# A minibinder against an Ideonella Hpt domain

Target, an Hpt domain-containing protein from Ideonella: MRTEALAVLRSLDPAGGSMFVLRVLKTYLGSLDRYLPEILAARGRGDAAALRMVVHSLKSSSLQIGAEPFGQLCAEIERELVALGLDSPGMDQRLATLAVDAQGVRRRVEWTLAEEAAR

Starting minibinder, 94 residues: MESVRERLVRELERLVEELSDFFDDLFLLFLQFAVWAAARADEAFVESLFDAFEEAEAELESGDVDDEEVDEIEERLRERLIRIVREQREREAR

A model of the two together, with the target as the first chain:
Amino acid sequence: MRTEALAVLRSLDPAGGSMFVLRVLKTYLGSLDRYLPEILAARGRGDAAALRMVVHSLKSSSLQIGAEPFGQLCAEIERELVALGLDSPGMDQRLATLAVDAQGVRRRVEWTLAEEAAR
Amino acid sequence: MESVRERLVRELERLVEELSDFFDDLFLLFLQFAVWAAARADEAFVESLFDAFEEAEAELESGDVDDEEVDEIEERLRERLIRIVREQREREAR
Repeated sequence: MRTEALAVLRSLDPAGGSMFVLRVLKTYLGSLDRYLPEILAARGRGDAAALRMVVHSLKSSSLQIGAEPFGQLCAEIERELVALGLDSPGMDQRLATLAVDAQGVRRRVEWTLAEEAAR
Repeated sequence: MESVRERLVRELERLVEELSDFFDDLFLLFLQFAVWAAARADEAFVESLFDAFEEAEAELESGDVDDEEVDEIEERLRERLIRIVREQREREAR
């Protein structure tokens, strides 16, 4: 996964190394581990505000590391939640798609992290 | 005794703290790394970073900023940080 954001992080690293990139990618993986279960929990509680917050955070984090298709999916879901709330038609299917796509993003980030660690 | 650079870095740290309520943890981490680099960067980098953070903070505190406006401010700040870093690399290459 190559993005301008990752290139900038490498440039900020004083040794030209990978410490900042590794930290950001690991933090992103931690965010997935934290936020994906909260999506299910917030939906189960009927807590639209909590769901919007988590989806918003996933959007921002994903765009930050260059996971653009996943970030755009999160943006679409966020807009649907704002406009129509939890009862938006197909919202449960949209959240299921988000969970599936998040696993693909996880694998891609893990691959990128391994490549960066080997540099 | 605190040098001018040390004072500017401390001001940058204060600005990140003020921004902390608006942005997610990952972007805040990116900002924190930029501040850490500023301790070792040239004066142009430090001044440009300070101006970028101060402008973003002022926009975010200017009134009832909605989530879309926060996203726009974040994107502009991200783009500006990329430019600041690129310009420093260009200066170092001369």

The target's site is mostly helical. A largely nonpolar patch, formed by V8, L9, L12, P14, F20 and V24, lies beside a polar stretch that includes H56, S57, K59, S60, S61 and Q64. The binder approaches with helix 2, the loop before it and helix 4.

Nothing here has been assayed: all structures and effects on binding are computed. Each design is made from, and compared with, the best so far, called the reference. Changes and positions always refer to the binder.

## F to Q at position 33, D to S at position 67

Set against the starting design, this variant comes out far ahead in predicted affinity. In helix 2, F33 rests on the target's F20, R23 and V24. Q33 keeps F20, lies against L12 and hydrogen-bonds to its backbone. In helix 4, S67 removes a negative charge near the target's E78.

A new hydrogen bond and less repulsion could both contribute, although the binder also shifts, losing the contacts of its D24 with target S60 and its F27 with target Q64. This design becomes the reference.

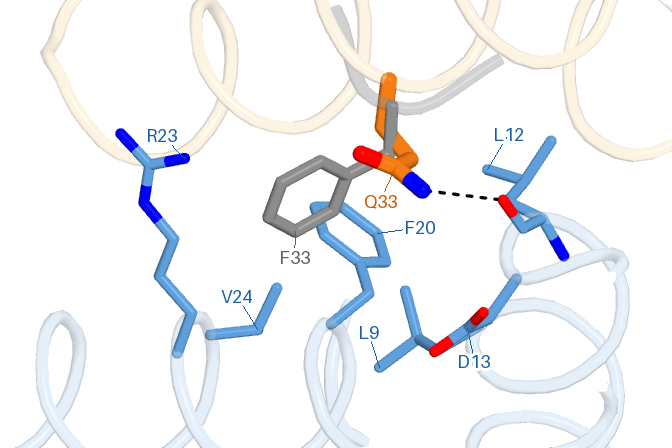
F to Q at position 33, with the old side chain gray, the new one orange and target residues, including L12, F20, R23 and V24, blue. Here and below, any dashes link polar atoms that lie close in one sampled model; the text goes by what most predictions agree on, which may be fewer bonds.

## D to P at position 21, A to L at position 37

Incorporating these changes is predicted to boost affinity. Position 21, in helix 1, has no lasting target contact with either residue. In helix 2, A37 only grazes the target's L12, whereas L37 reaches across L12 and P14, plausibly covering more nonpolar surface.

The binder shifts again. Its D25 pairs with target R34, and its F27 and E74 engage target Q64, while some other helix 4 contacts lapse. Both changes are carried forward.

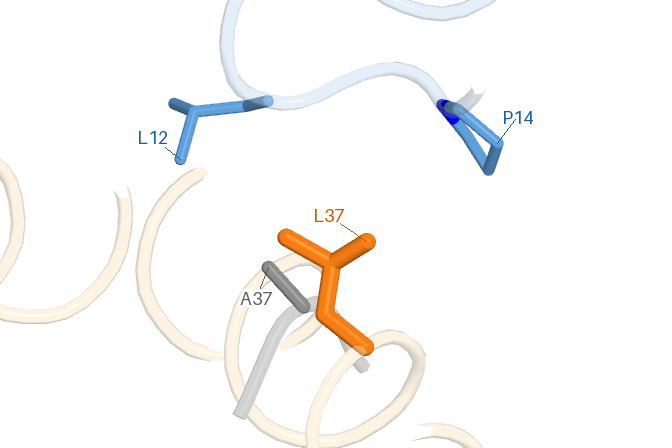
A to L at position 37, with target L12 and P14.

## L to A at position 29, Q to E at position 33

This variant is expected to lose much of its affinity for the target. L29, in helix 2, spans the target's F20, R23, V24 and T27; alanine only brushes the first two. E33 still meets F20 but loses the bond to the L12 backbone, perhaps because a carboxylate cannot donate a hydrogen bond as an amide can. The reference stands.

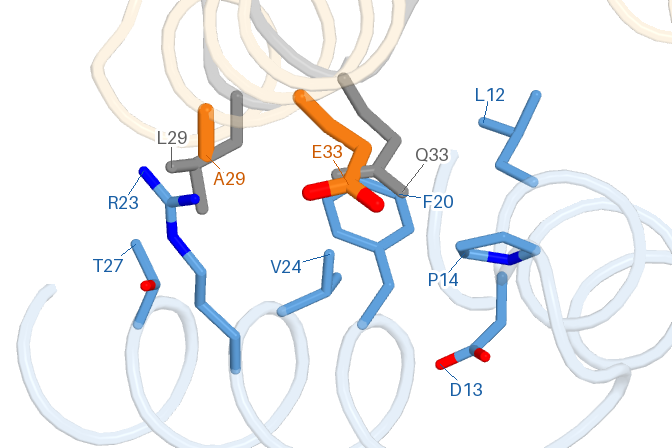
L to A at position 29 and Q to E at position 33, with target residues including L12, F20, R23 and V24.

## D to L at position 71, R to A at position 78

Modelled binding after these helix 4 changes is much weaker. D71 hydrogen-bonds to the target's H56 and forms a salt bridge with K59. Leucine rests on H56 but can make neither bond, which may outweigh removing a charge near target E78. The binder's R78 has only slight contact to lose. Neither change is kept.

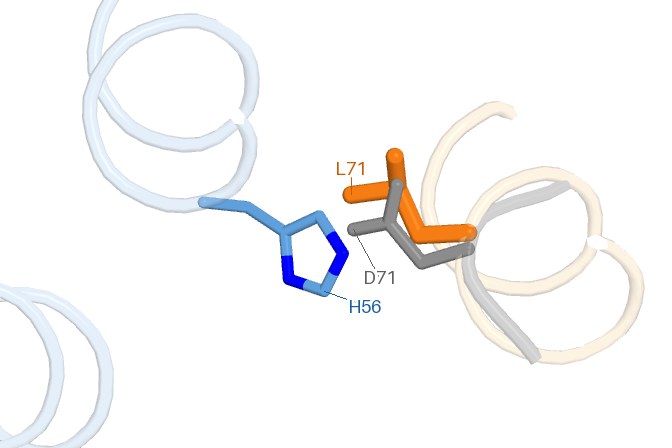
D to L at position 71, with target H56 and the old binder laid onto the new pose.

## L to M at position 26, R to M at position 89

The computed verdict on this pair is destabilizing for binding. At the start of helix 2, M26 keeps the leucine's contacts with target V24, T27, Y28 and S61 but loses Q64. In helix 4, R89 lies against the target's S11, while methionine finds no stable partner. Either loss could matter, and the reference stays.

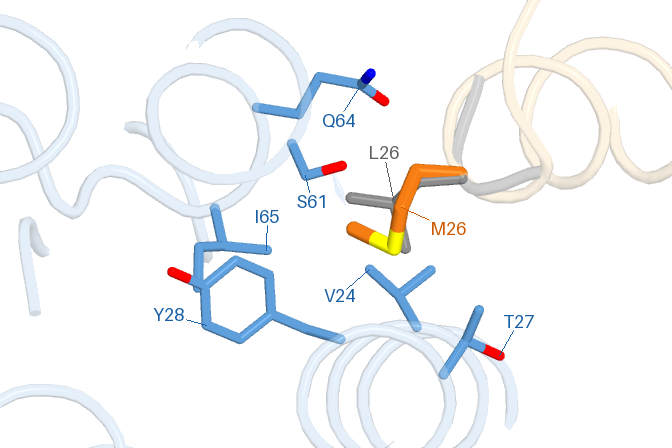
L to M at position 26, with target residues including V24, Y28, S61 and Q64.

## F to R at position 27, L to F at position 29

These changes are predicted to hurt binding badly. In the reference, F27 leans on the target's Q64 and L29 fits against F20, R23, V24 and T27. The variant cannot be placed reliably, so its contacts are unknown. Crowding by a rigid ring at position 29 is one possible cause. The pair is dropped.

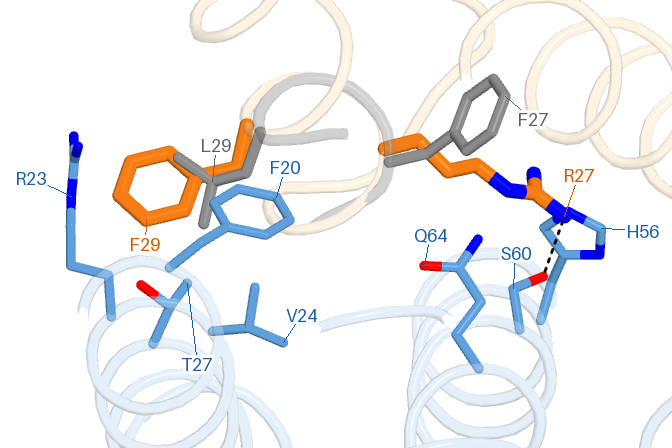
F to R at position 27 and L to F at position 29, with target residues including F20, R23, V24 and Q64.

## L to F at position 29, D to I at position 71

In predicted affinity, this design falls far behind the reference, which stays. Again no dependable arrangement emerges. The recurrence casts suspicion on phenylalanine at position 29, but isoleucine also removes the carboxylate that bonds to the target's H56 and K59, so the blame cannot be assigned.

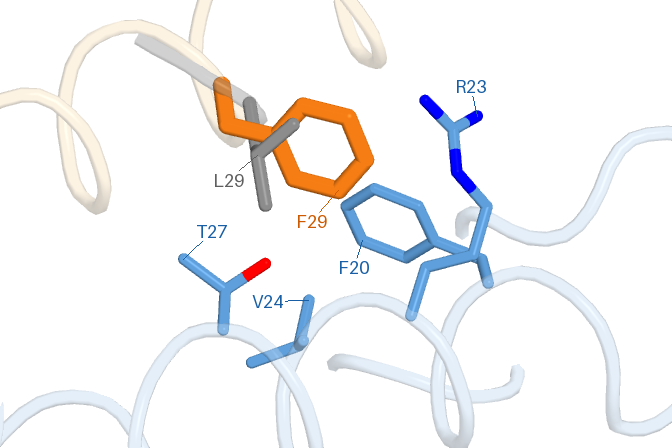
L to F at position 29, with target F20, R23, V24 and T27.

## L to V at position 26, E to R at position 47

Making these changes is expected to raise affinity. The shorter V26 gives up the target's V24 and T27 but keeps Y28, S61 and Q64. Nearby, the binder's D24 gains hydrogen bonds to target S60 and Q64, suggesting that valine lets the loop settle against the polar stretch. Position 47, in helix 3, stays out of contact, though its charge reversal could act indirectly. This design becomes the reference.

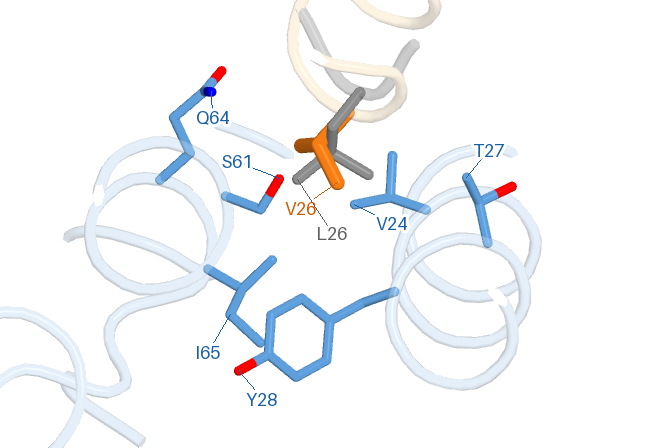
L to V at position 26, with target residues including V24, T27, Y28, S61 and Q64.

## S to R at position 3, A to F at position 34

This variant is predicted to keep roughly the affinity of the reference. Position 3, in a loop, is out of contact before and after. In helix 2, F34 reaches the target's L12, which alanine does not, but the binder's L37 loses that same partner. One contact seems to replace another, and neither change is kept.

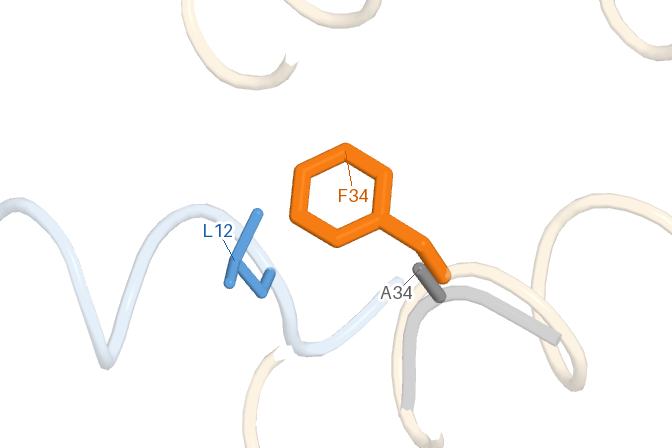
A to F at position 34, with target L12.

## F to N at position 23, R to I at position 40

Computed binding after these changes is far weaker, and the complex has no reliable geometry. Neither F23, in the loop, nor R40, in helix 2, holds a target contact in the reference, so contacts do not explain the result. An effect on the binder's own fold is possible. The reference stands.

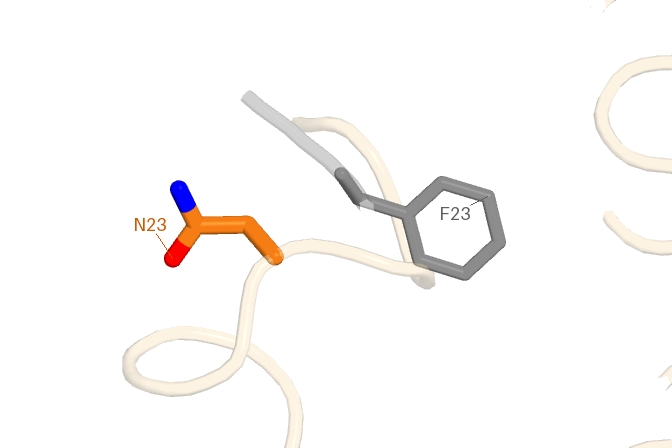
F to N at position 23, with the variant laid onto the earlier design's pose and no target residue close enough to draw.

## A to F at position 34, A to R at position 58

The modelled verdict here is about neutral for binding. F34 again gains the target's L12, while the binder's L37 and V85 lose it and its R89 loses a bond to the backbone of target D13. Position 58, in helix 3, makes no contact either way. Extra bulk near L12 appears to redistribute the packing, and the reference stays.

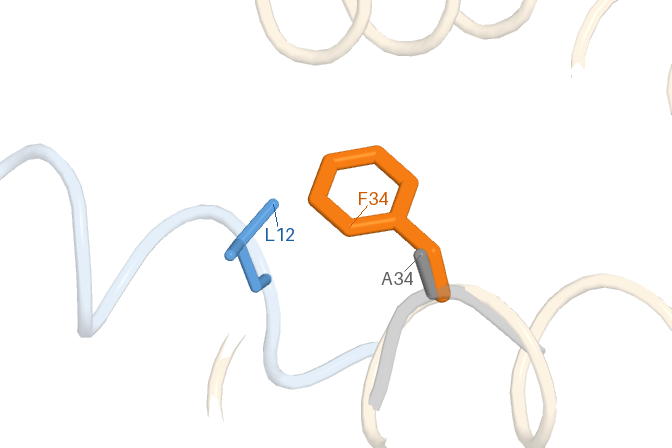
A to F at position 34, with target L12.

## V to A at position 4, D to N at position 24

These changes are predicted to be roughly neutral for binding. Position 4, in helix 1, remains clear of the target. D24 lies against the target's S57 and hydrogen-bonds to S60, S61 and Q64. The similarly shaped N24 rests on S57 and S61 without those bonds, while the backbone of binder F27 gains one to Q64, perhaps compensating. Neither change is carried forward.

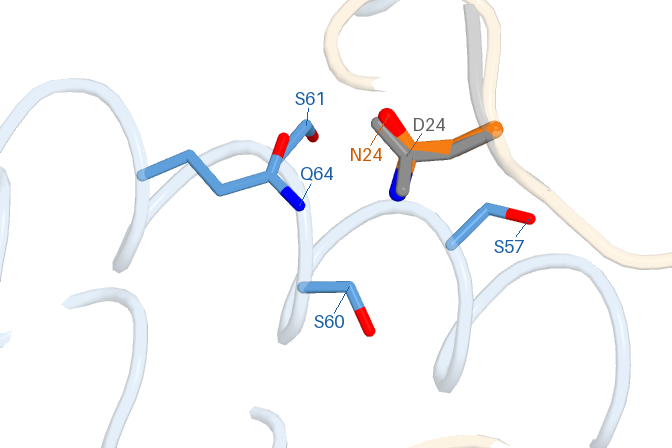
D to N at position 24, with target S57, S60, S61 and Q64.

## V to D at position 26, L to K at position 29

Against the reference, predicted affinity comes out far lower, with no trustworthy placement of the binder. Both changes put charges where nonpolar side chains meet the target, V26 at Y28 and L29 at F20 and V24. Burying charge is costly, and lysine might also repel target R23. The pair is dropped.

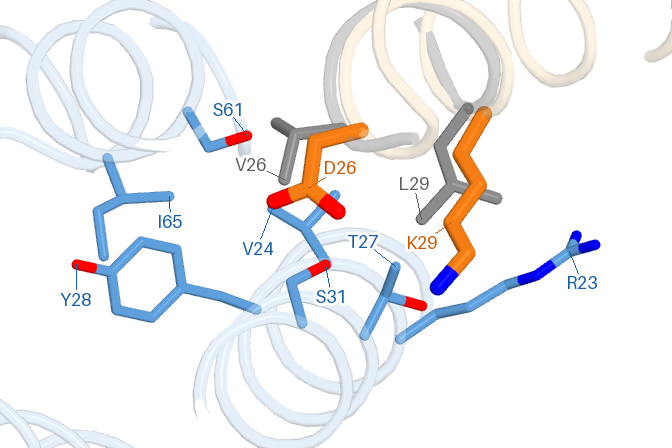
V to D at position 26 and L to K at position 29, laid onto the earlier design's pose, with target residues including R23, V24 and Y28.

## Q to R at position 32, D to E at position 71

Incorporating this pair is expected to reduce affinity. In helix 2, Q32 skims the target's R23, and arginine loses that touch. E71 keeps the salt bridge to target K59 and stays near E78, but loses the hydrogen bond to H56. Length, as well as charge, may matter at position 71. The reference stays.

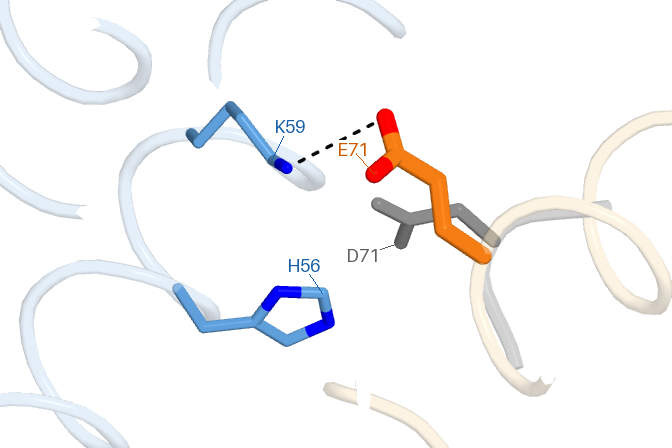
D to E at position 71, with target H56 and K59.

## D to L at position 24, V to S at position 26

This design is predicted to lose affinity heavily, and its orientation on the target is uncertain. Leucine cannot make the hydrogen bonds of D24 to target S60, S61 and Q64, and serine offers Y28 less nonpolar surface than valine does. Each plausibly mismatches its surroundings, and neither is kept.

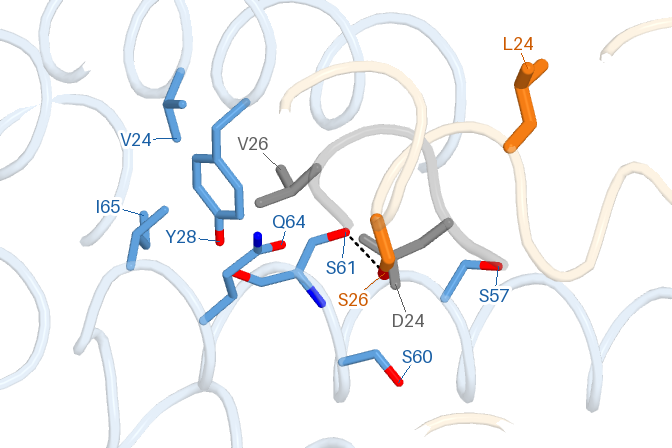
D to L at position 24 and V to S at position 26, with target residues including Y28, S60, S61 and Q64.

## L to Q at position 29, F to Y at position 30

Modelled binding after these helix 2 changes is about the same. Q29 loses the target's V24 but keeps F20, R23 and T27, adding a hydrogen bond to R23. Y30 keeps target L9 and L12 and trades V8 and F20 for Q64. The binder's Q33 also bonds to R23, while its L37 leaves L12. New polar contacts may offset lost packing, and the reference stands.

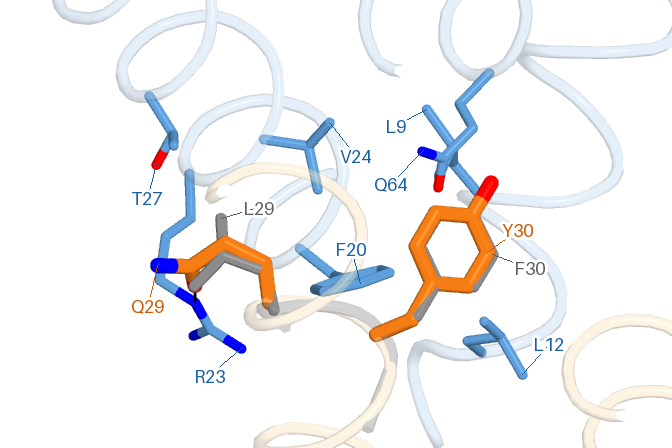
L to Q at position 29 and F to Y at position 30, with target residues including L9, L12, F20 and R23.

## D to E at position 24, F to I at position 27

The predicted verdict is strongly destabilizing for binding. The longer E24 hydrogen-bonds to the target's Y35 and S57 instead of S60, S61 and Q64. I27 scarcely reaches Q64, where phenylalanine lies against it, and the binder's V26 loses target Y28. The start of helix 2 seems less well seated, and both changes are dropped.

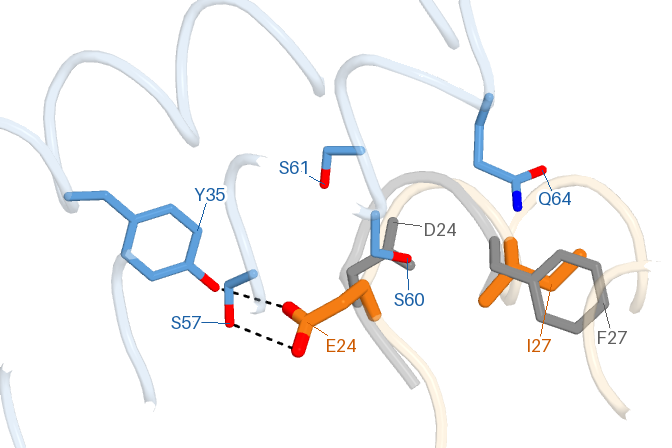
D to E at position 24 and F to I at position 27, with target Y35, S57, S60, S61 and Q64.

## Q to L at position 33, R to F at position 78

These changes are expected to hurt binding greatly. L33 touches the target's L12, P14 and F20 but cannot hydrogen-bond to the L12 backbone, suggesting that packing alone is a poor substitute. F78 loses the arginine's faint contacts with target V8 and Q64, and the binder's D24 also loses its bond to Q64. The reference stays.

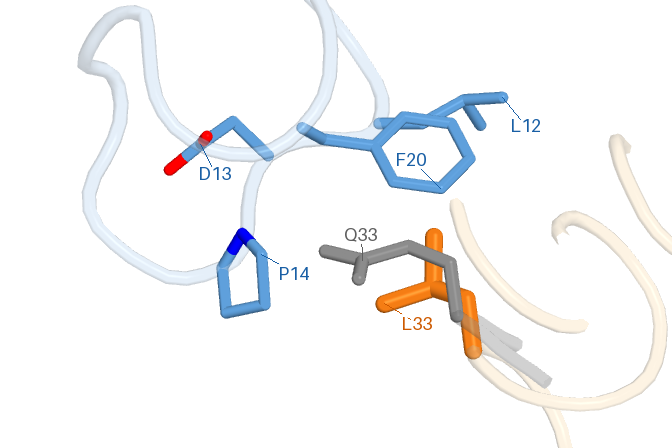
Q to L at position 33, with target L12, D13, P14 and F20.

## Q to L at position 32, D to Q at position 71

This variant's computed affinity comes out behind that of the reference. L32 loses the slight touch on the target's R23. Q71 only brushes target H56 and K59, without the aspartate's hydrogen bond or salt bridge, which is probably the larger cost. Neither change is kept.

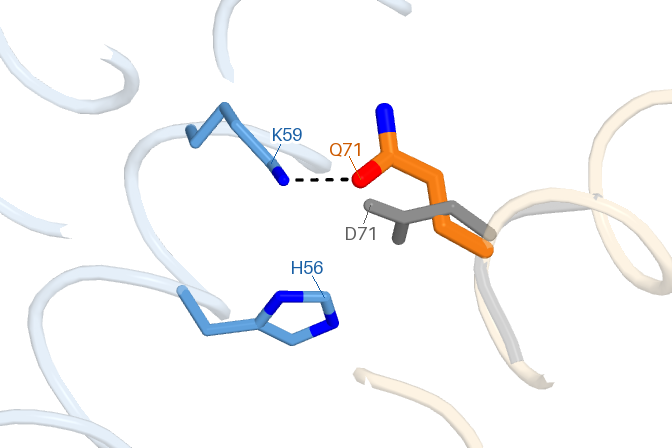
D to Q at position 71, with target H56 and K59.

## The resulting design

Best design overall: MESVRERLVRELERLVEELSPFFDDVFLLFLQQAVWLAARADEAFVRSLFDAFEEAEAELESGDVDSEEVDEIEERLRERLIRIVREQREREAR

It carries P21, V26, Q33, L37, R47 and S67. Its predicted binding is far stronger than that of the starting design, and its interface is modelled with confidence.

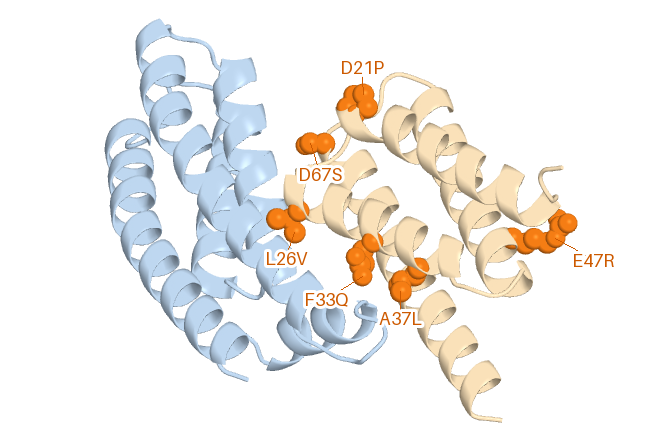
The final complex, with the target pale blue, the binder pale orange and side chains that differ from the start as orange spheres.

## What this target wants from a binder

Because changes come in pairs, preferences at single positions are inferences. Over the target's nonpolar patch, the predictions favor a mostly hydrophobic helix 2, with leucine at position 29, phenylalanine at 30, tryptophan at 36 and leucine at 37, supported by I82 and V85 from helix 4. Glutamine at 29 with tyrosine at 30 is tolerated. Within this face, position 33 favors glutamine, which both packs and bonds to the backbone of target L12.

Along the polar stretch, they favor a short polar side chain at position 24, aspartate or asparagine, followed by compact, nonpolar valine at 26 and phenylalanine at 27 against target Q64. Aspartate at 71 suits target H56 and K59, and uncharged serine at 67 hydrogen-bonds to target E78. The binder's D25, E74 and R89 add polar links to target R34, to S60 and Q64, and to the S11 and D13 backbone, respectively.

The predictions discourage leucine or glutamate at positions 24 and 33, aspartate or serine at 26, alanine, phenylalanine or lysine at 29, and every replacement tried at 27 and 71. Added bulk at 34 brings no expected gain, and even positions without target contacts, such as 23 and 40, call for caution.